The target is a SET domain-containing protein-lysine N-methyltransferase from Bacteroidota.

Target sequence: MVTPSLPGYLFVARTKDKGRGVFTSRAISKGEVIEVCPMIVFSRKDRLYIDSTFLYEYYFEWGKNQKKGALALGFGSVYNHSYQPNARYEPDFDLNIMEFIAIRDIVAGEEITTNYNYDPEDDSPVWWEKSQGKKKKQHP

The starting design is an 84-residue minibinder: RKYLPPFTLERVKENFERFFERYKEKPNFREELEEFFERKLKRAKQTGFKNYDKLEKAFKIILKNAKDPDEALELFFREMEKLE

Structure prediction before any mutation:
């Protein structure tokens, strides 16, 4: 049974160029579950409305066909993107949770990042890098 | 938004190329390969990929027979062709 939790060793702090990020006050081992986040799931219809708001930058695609959306509670909506991440996210659509899992050892004081393309090895440009007009490289 | 891509063999092949470049010189290449395959199988199952059983078998064949990263690369693409 996976239970959502709010780990006491995670904290939000400013980064140099990505706004706020999530950091750890202790070492985290590869394979360790960093956080289990409950997800606020919204329909495809509601997603269309949310897409016109700043919440577009924070939510995850959701569902087996990826047409729903979900906003992570805990720190799940705050982790920043990296093409060289130290963590990954894994959905559970039945329990409506997201697990954040270390994919390498993470030292105390280090920022925790994921690849917003889902697969840690995916180097496809993220959505704000594909935008022509305004680059929305804002962050949590 | 943060992506949860549909599962396709094309994405698996693209992700494998990047994975290989990242880990081919690492002493823990095999452990990383097993984890890579586990993630792809989990995603395949979540999305209802039609040939899940064949994909799982292909990954087991690669893990059983590859003696080093170069052989894993060769076997991976050979097995992916069989699924297409």
């Amino acid at each position: 049974m996976v239970t959502p939790s709010l780990p006491g060793y995670l904290f939000v702090a400013r980064t140099k160029d990505k706004g706020r990020g999530v950091f750890t006050s202790r070492a985290i081992s590869k394979g360790e579950v960093i956080e289990v986040c409950p997800m606020i799931v919204f329909s495809r219809k509601d997603r269309l409305y949310i897409d016109s708001t700043f919440l577009y930058e924070y939510y995850f695609e959701w569902g087996k066909n990826q047409k729903k959306g979900a906003l992570a509670l805990g720190f799940g909506s705050v982790y920043n993107h990296s093409y060289q991440p130290n963590a990954r996210y894994e959905p559970d659509f039945d329990l409506n949770i997201m697990e954040f899992i270390a994919i390498r050892d993470i030292v105390a004081g280090e920022e925790i990042t994921t690849n917003y393309n889902y697969d840690p090895e995916d180097d496809s440009p993220v959505w704000w890098e594909k935008s022509q007009g305004k680059k929305k490289k804002q962050h949590p | 938004r943060k992506y949860l891509p549909p599962f396709t063999l094309e994405r698996v092949k693209e992700n494998f190329e990047r994975f290989f470049e990242r880990y081919k010189e690492k002493p823990n290449f095999r452990e990383e390969l097993e984890e890579f395959f586990e993630r792809k199988l989990k995603r395949a199952k979540q999305t209802g990929f039609k040939n899940y059983d064949k994909l799982e078998k292909a990954f087991k064949i690669i893990l059983k027979n590859a003696k080093d990263p170069d052989e894993a690369l060769e076997l991976f693409f050979r097995e992916m062709e069989k699924l297409e």

The site on the target combines aromatic residues, including Y58, F60, F93, Y116 and Y118, with an acidic loop carrying D119, E121, D122 and D123. The binder lays its N-terminal loop among the aromatics and sets two helices against the acidic loop. All structures and outcomes here are computed rather than measured.

What happens if Y23H puts histidine in the binder's first helix?

Prediction: The replacement is expected to be neutral. Neither side chain keeps a steady contact with the target, and the starting design stays.

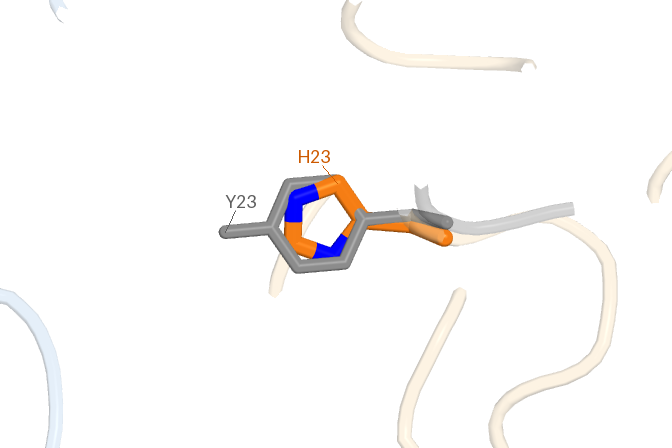
Y23H, with the old side chain gray and the new one orange; target residues, blue in other close-ups, are too distant to be drawn. The close-ups each come from a single predicted structure, whose polar contacts are dashed; a bond that most other predictions lack is treated as absent in the text.

How does K2P, in the binder's N-terminal loop, fare?

Prediction: Predicted affinity is lower. K2 hydrogen-bonds to the backbone of target Y58 and S77, and pairs its own backbone with target Y59 and E61. Proline rests against target F60, Y89 and Y116 but makes none of these bonds, probably because it lacks both an amino group and a backbone NH.

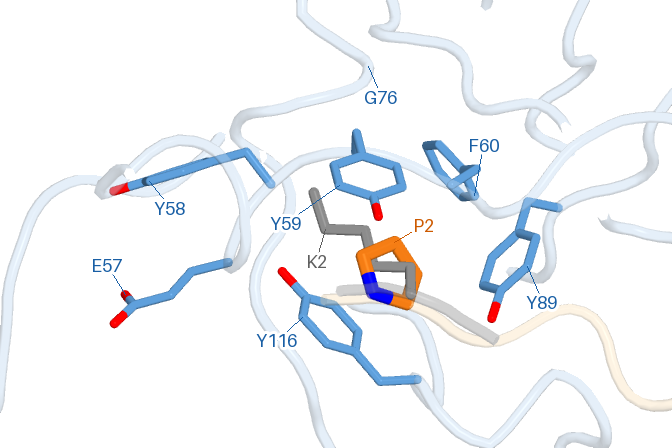
K2P among target Y58, Y59, F60, Y89 and Y116.

What about L4Y, E25N and R43N together?

Prediction: This is expected to be a stronger binder, and it becomes the best design so far. Like leucine, Y4 lies against target P91, F93 and Y118. It gives up target E61, W62 and Y89 but adds hydrogen bonds to target E90 and Q66. In the second helix, N43 touches target Y118 as arginine does, while loop position 25 has no lasting contact. No single replacement can be given the credit.

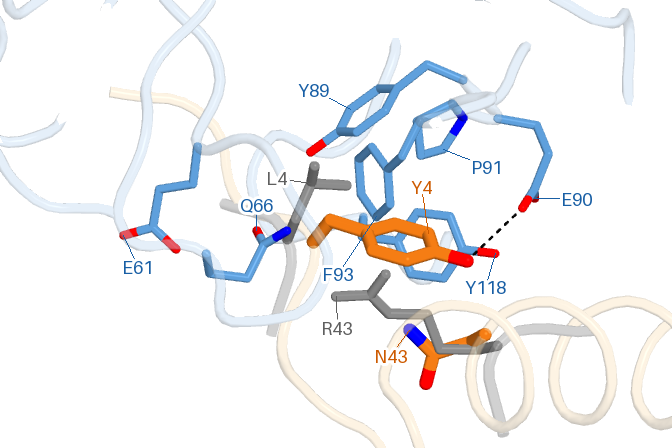
L4Y and R43N with target E90, P91, F93 and Y118.

On this new background, what do K2P, R18K and G48D do?

Prediction: They bring a predicted loss. K18 forms salt bridges with target D122 and D123, and D48 forms one with target K64. Proline again removes the hydrogen bonds at position 2, which plausibly outweighs the new charge pairs.

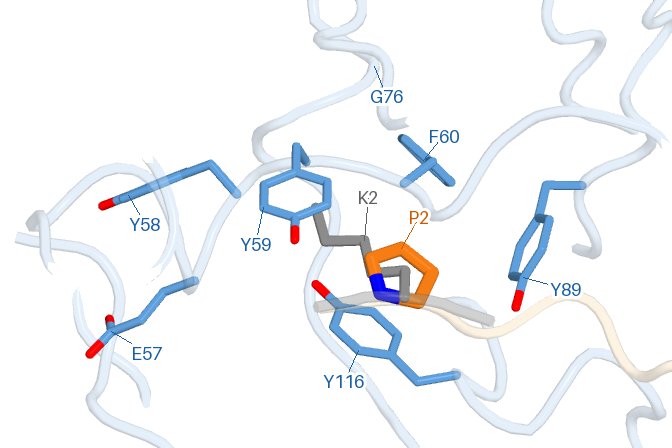
K2P beside target Y58, F60 and Y116.

What if the replacements are K2Q, Y4W and R22M?

Prediction: Predicted affinity is far lower. The design alters two loop residues that hydrogen-bond to the target, along with R22, which bonds to the backbone of target P120. The new residues cannot be placed reliably, so their contacts offer no explanation.

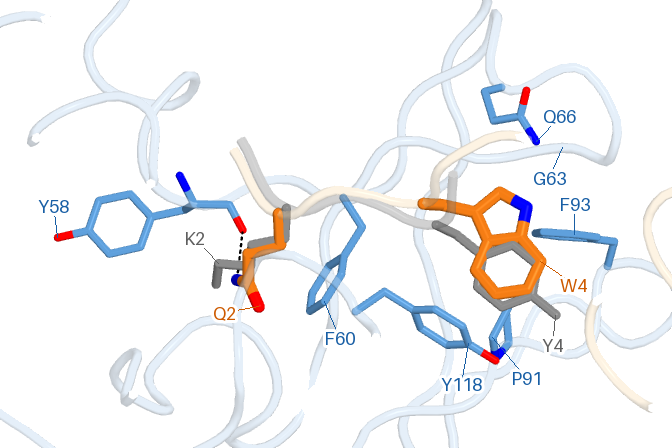
K2Q and Y4W with target Y58, F60, P91, F93 and Y118.

How do F19V, R39I and T47S, all in the binder's helices, turn out?

Prediction: The combination is predicted to be deleterious. I39 stays against target R88, Y118 and P120 but cannot keep arginine's salt bridge to target E121, one possible cause. V19 touches target E121, and position 47 remains at the fringe.

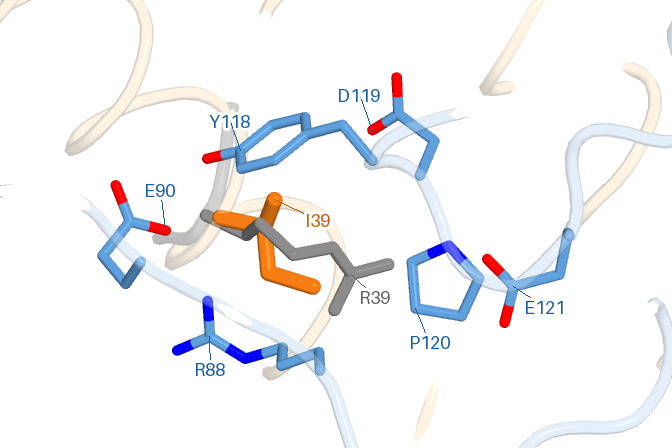
R39I near target R88, Y118, P120 and E121.

What does Y4W do alone?

Prediction: It causes a large predicted loss. Tryptophan still meets target P91, F93 and Y118, but the hydrogen bond to target E90 disappears, and the backbone bond shifts from target Q66 to E61. The bulkier ring may fit this patch poorly.

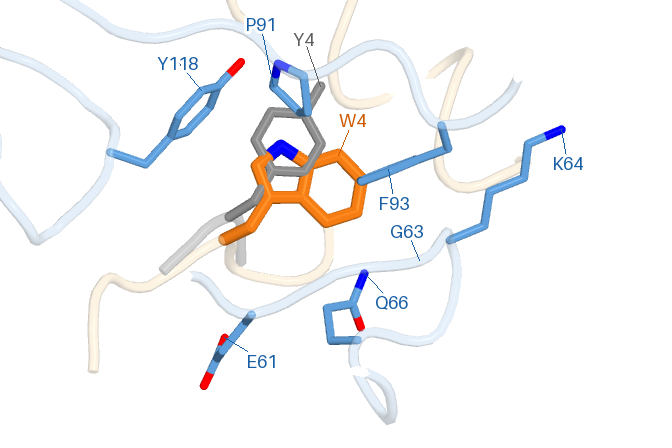
Y4W with target E61, Q66, P91, F93 and Y118.

And Q46F, in the binder's second helix?

Prediction: This design is expected to be a much weaker binder. Glutamine hydrogen-bonds to the backbone of target P91 and F93, whereas phenylalanine only leans on target D92 and F93. Nonpolar contact seems a poor substitute for those bonds.

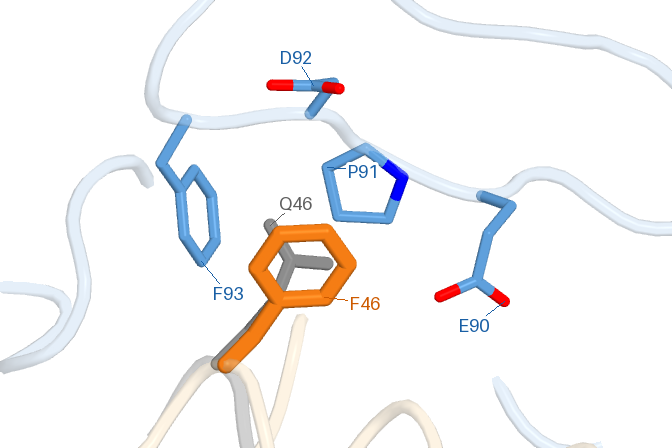
Q46F beside target P91, D92 and F93.

What follows from Y3S, P6A and R18K?

Prediction: Predicted affinity is higher, and all three are carried forward. S3 keeps the backbone hydrogen bonds to target Y89 and Y116, suggesting that the ring is dispensable. A6 draws back from target Q66, and K18 adds a salt bridge to target D123. Meanwhile, the backbone of binder Y4 switches from target Q66 to E61. The individual contributions cannot be separated.

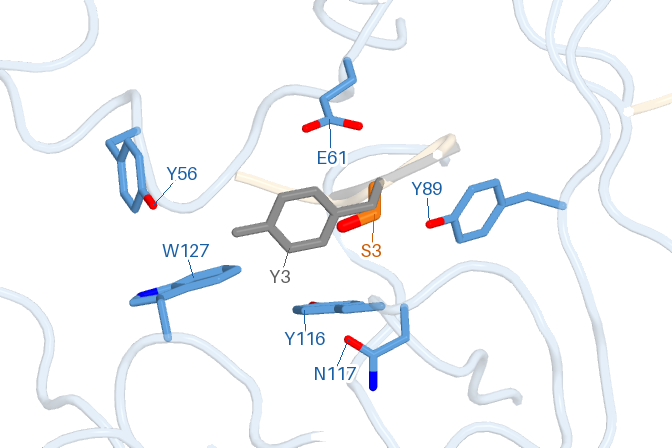
Y3S with target E61, Y89, Y116 and N117.

How does a smaller side chain at position 4, Y4T, compare?

Prediction: A weaker binder is expected. Threonine hydrogen-bonds to the backbone of target E61 and touches target P91 and F93, but it no longer reaches target Y118. Taken with tryptophan, this suggests that the position needs reach without excess bulk.

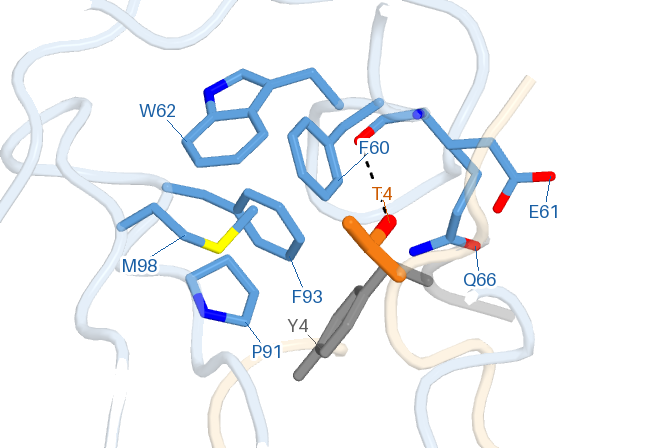
Y4T among target E61, P91 and F93.

What does Y23H do in the best design so far?

Prediction: Here it gives a predicted gain and is kept. H23 hydrogen-bonds to target E121, where tyrosine has no steady partner. Binder R22 also gains a salt bridge to target E121, and binder N15 and R39 gain hydrogen bonds to target D122 and Y118, respectively. The same replacement is neutral in the starting design, so its value appears to depend on the intervening changes.

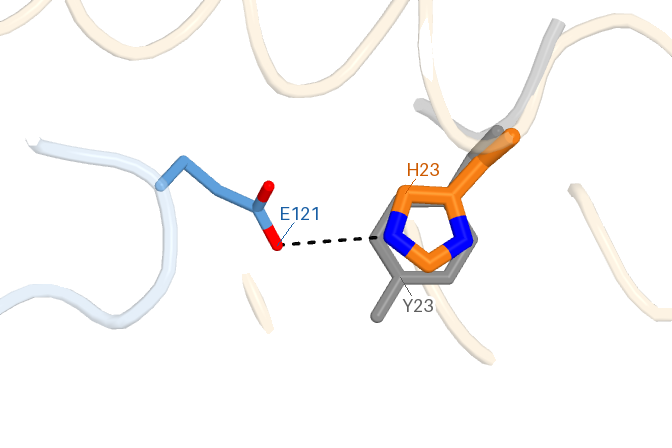
Y23H beside target E121.

What about E32K, Q46E and T47S, along the second helix?

Prediction: Predicted affinity is much lower. Reversing the charge at position 32 removes a salt bridge to target K30. E46 keeps the hydrogen bond to the backbone of target F93, but loses the one to target P91 and brings negative charge near target D92. Either change could be costly, while position 47 still only grazes the target.

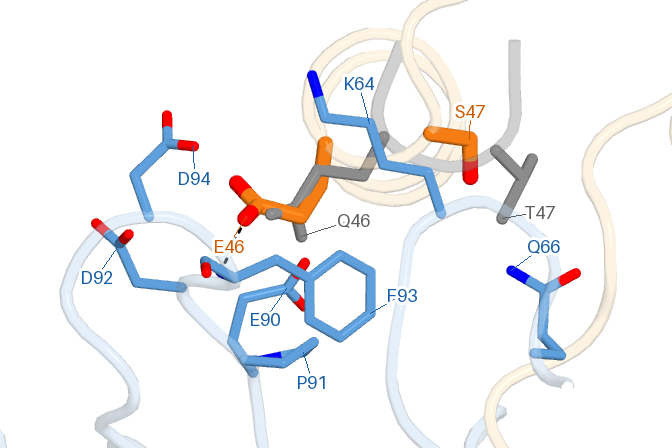
Q46E and T47S with target K64, Q66, P91, D92 and F93.

What happens with A6P, K42R and N43R, two of which restore starting residues?

Prediction: The set is predicted to be strongly deleterious. All three positions keep their partners, with position 42 still near the like charge of target R88, so local contacts do not explain the result. Elsewhere, binder N15, R22 and R39 lose the bonds that arrive with H23, which may contribute.

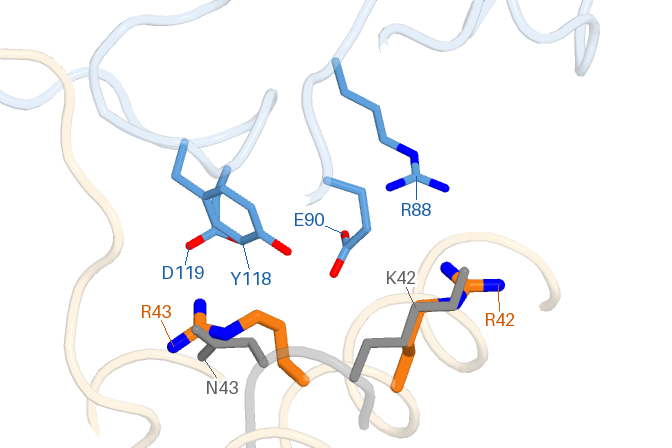
K42R and N43R near target R88, E90 and Y118.

How does F19H, in the first helix, fare?

Prediction: The result is a predicted loss. Phenylalanine rests against target E121, while histidine hardly reaches it. The same bonds from binder N15, R22 and R39 vanish, so the phenyl ring may help seat the helices on the acidic loop.

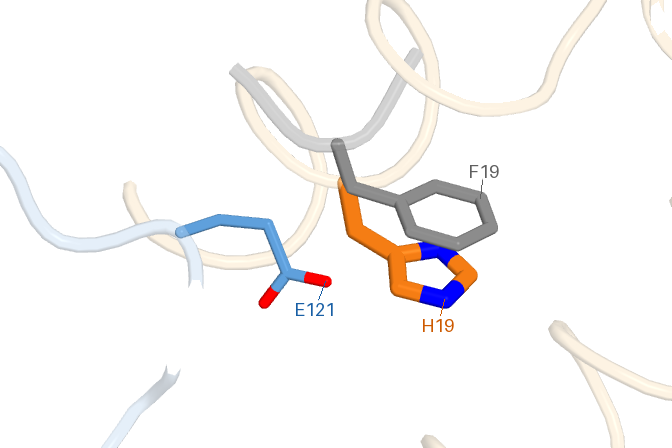
F19H next to target E121.

What do K2R, F19Y and R39I do together?

Prediction: The design is expected to be a weaker binder. R2 keeps lysine's hydrogen bonds and adds others, though it approaches the like charge of target K137. Y19 still touches target E121. I39 forfeits salt bridges to target D119 and E121, a plausible cost, although neither design containing R39I isolates it.

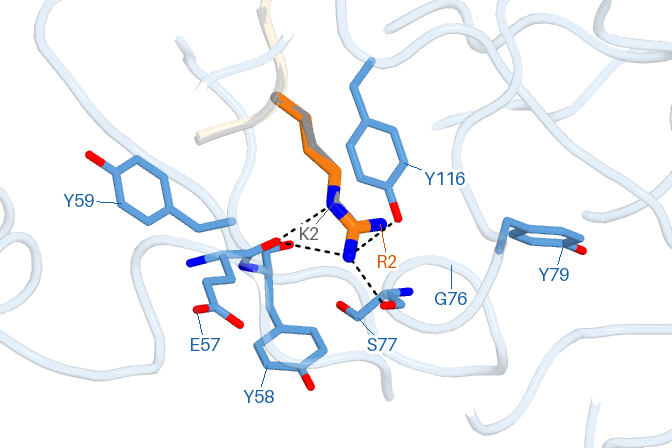
K2R among target E57, Y58, S77 and Y116.

What is the effect of P5V, E31D and E32N?

Prediction: The predicted loss is large. V5 gives up proline's contact with target Y118. Both glutamates lose their salt bridges to target K30: the shorter D31 makes no steady contact, and neutral N32 offers only a hydrogen bond. The loop change, the helix changes or both may be responsible.

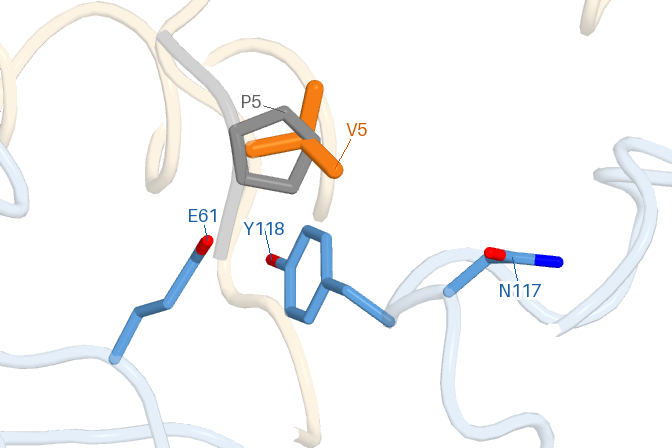
P5V with target E61, N117 and Y118.

The best design overall carries Y3S, L4Y, P6A, R18K, Y23H, E25N and R43N. It is expected to be a much stronger binder than the starting design, and its interface is modelled with confidence.

Final sequence: RKSYPAFTLERVKENFEKFFERHKNKPNFREELEEFFERKLKNAKQTGFKNYDKLEKAFKIILKNAKDPDEALELFFREMEKLE

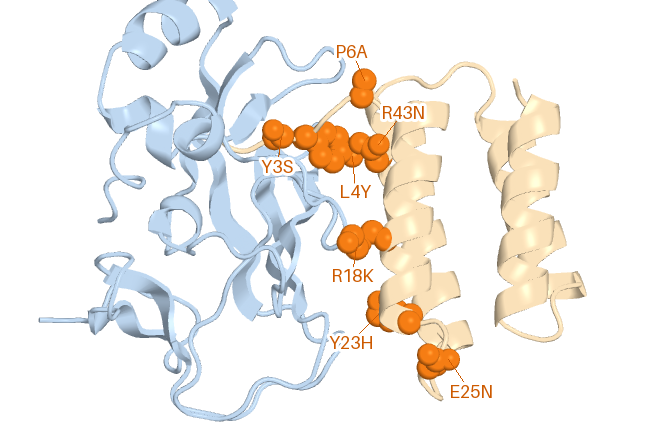
The whole final complex, with the target pale blue, the binder pale orange and side chains that differ from the start as orange spheres.

For this target, the predictions favor a binder whose N-terminal loop pairs with the target backbone. Lysine suits position 2, and serine suffices at 3. Tyrosine at 4 spans target P91, F93 and Y118, with proline at 5 also resting on that last ring.

In the helices, they favor K18, R22, R39 and K40 as positive partners for the target's acidic loop, with F19 and, in this setting, H23 against target E121. Glutamates at binder positions 31, 32 and 35 pair with target K30, and glutamine at 46 bonds to the backbone of target P91 and F93.

The predictions argue against proline at 2, tryptophan or threonine at 4, histidine at 19 and phenylalanine at 46. Less certainly, since the evidence comes from combined replacements, they also disfavor isoleucine at 39, a negative charge at 46 and giving up the salt bridges to target K30.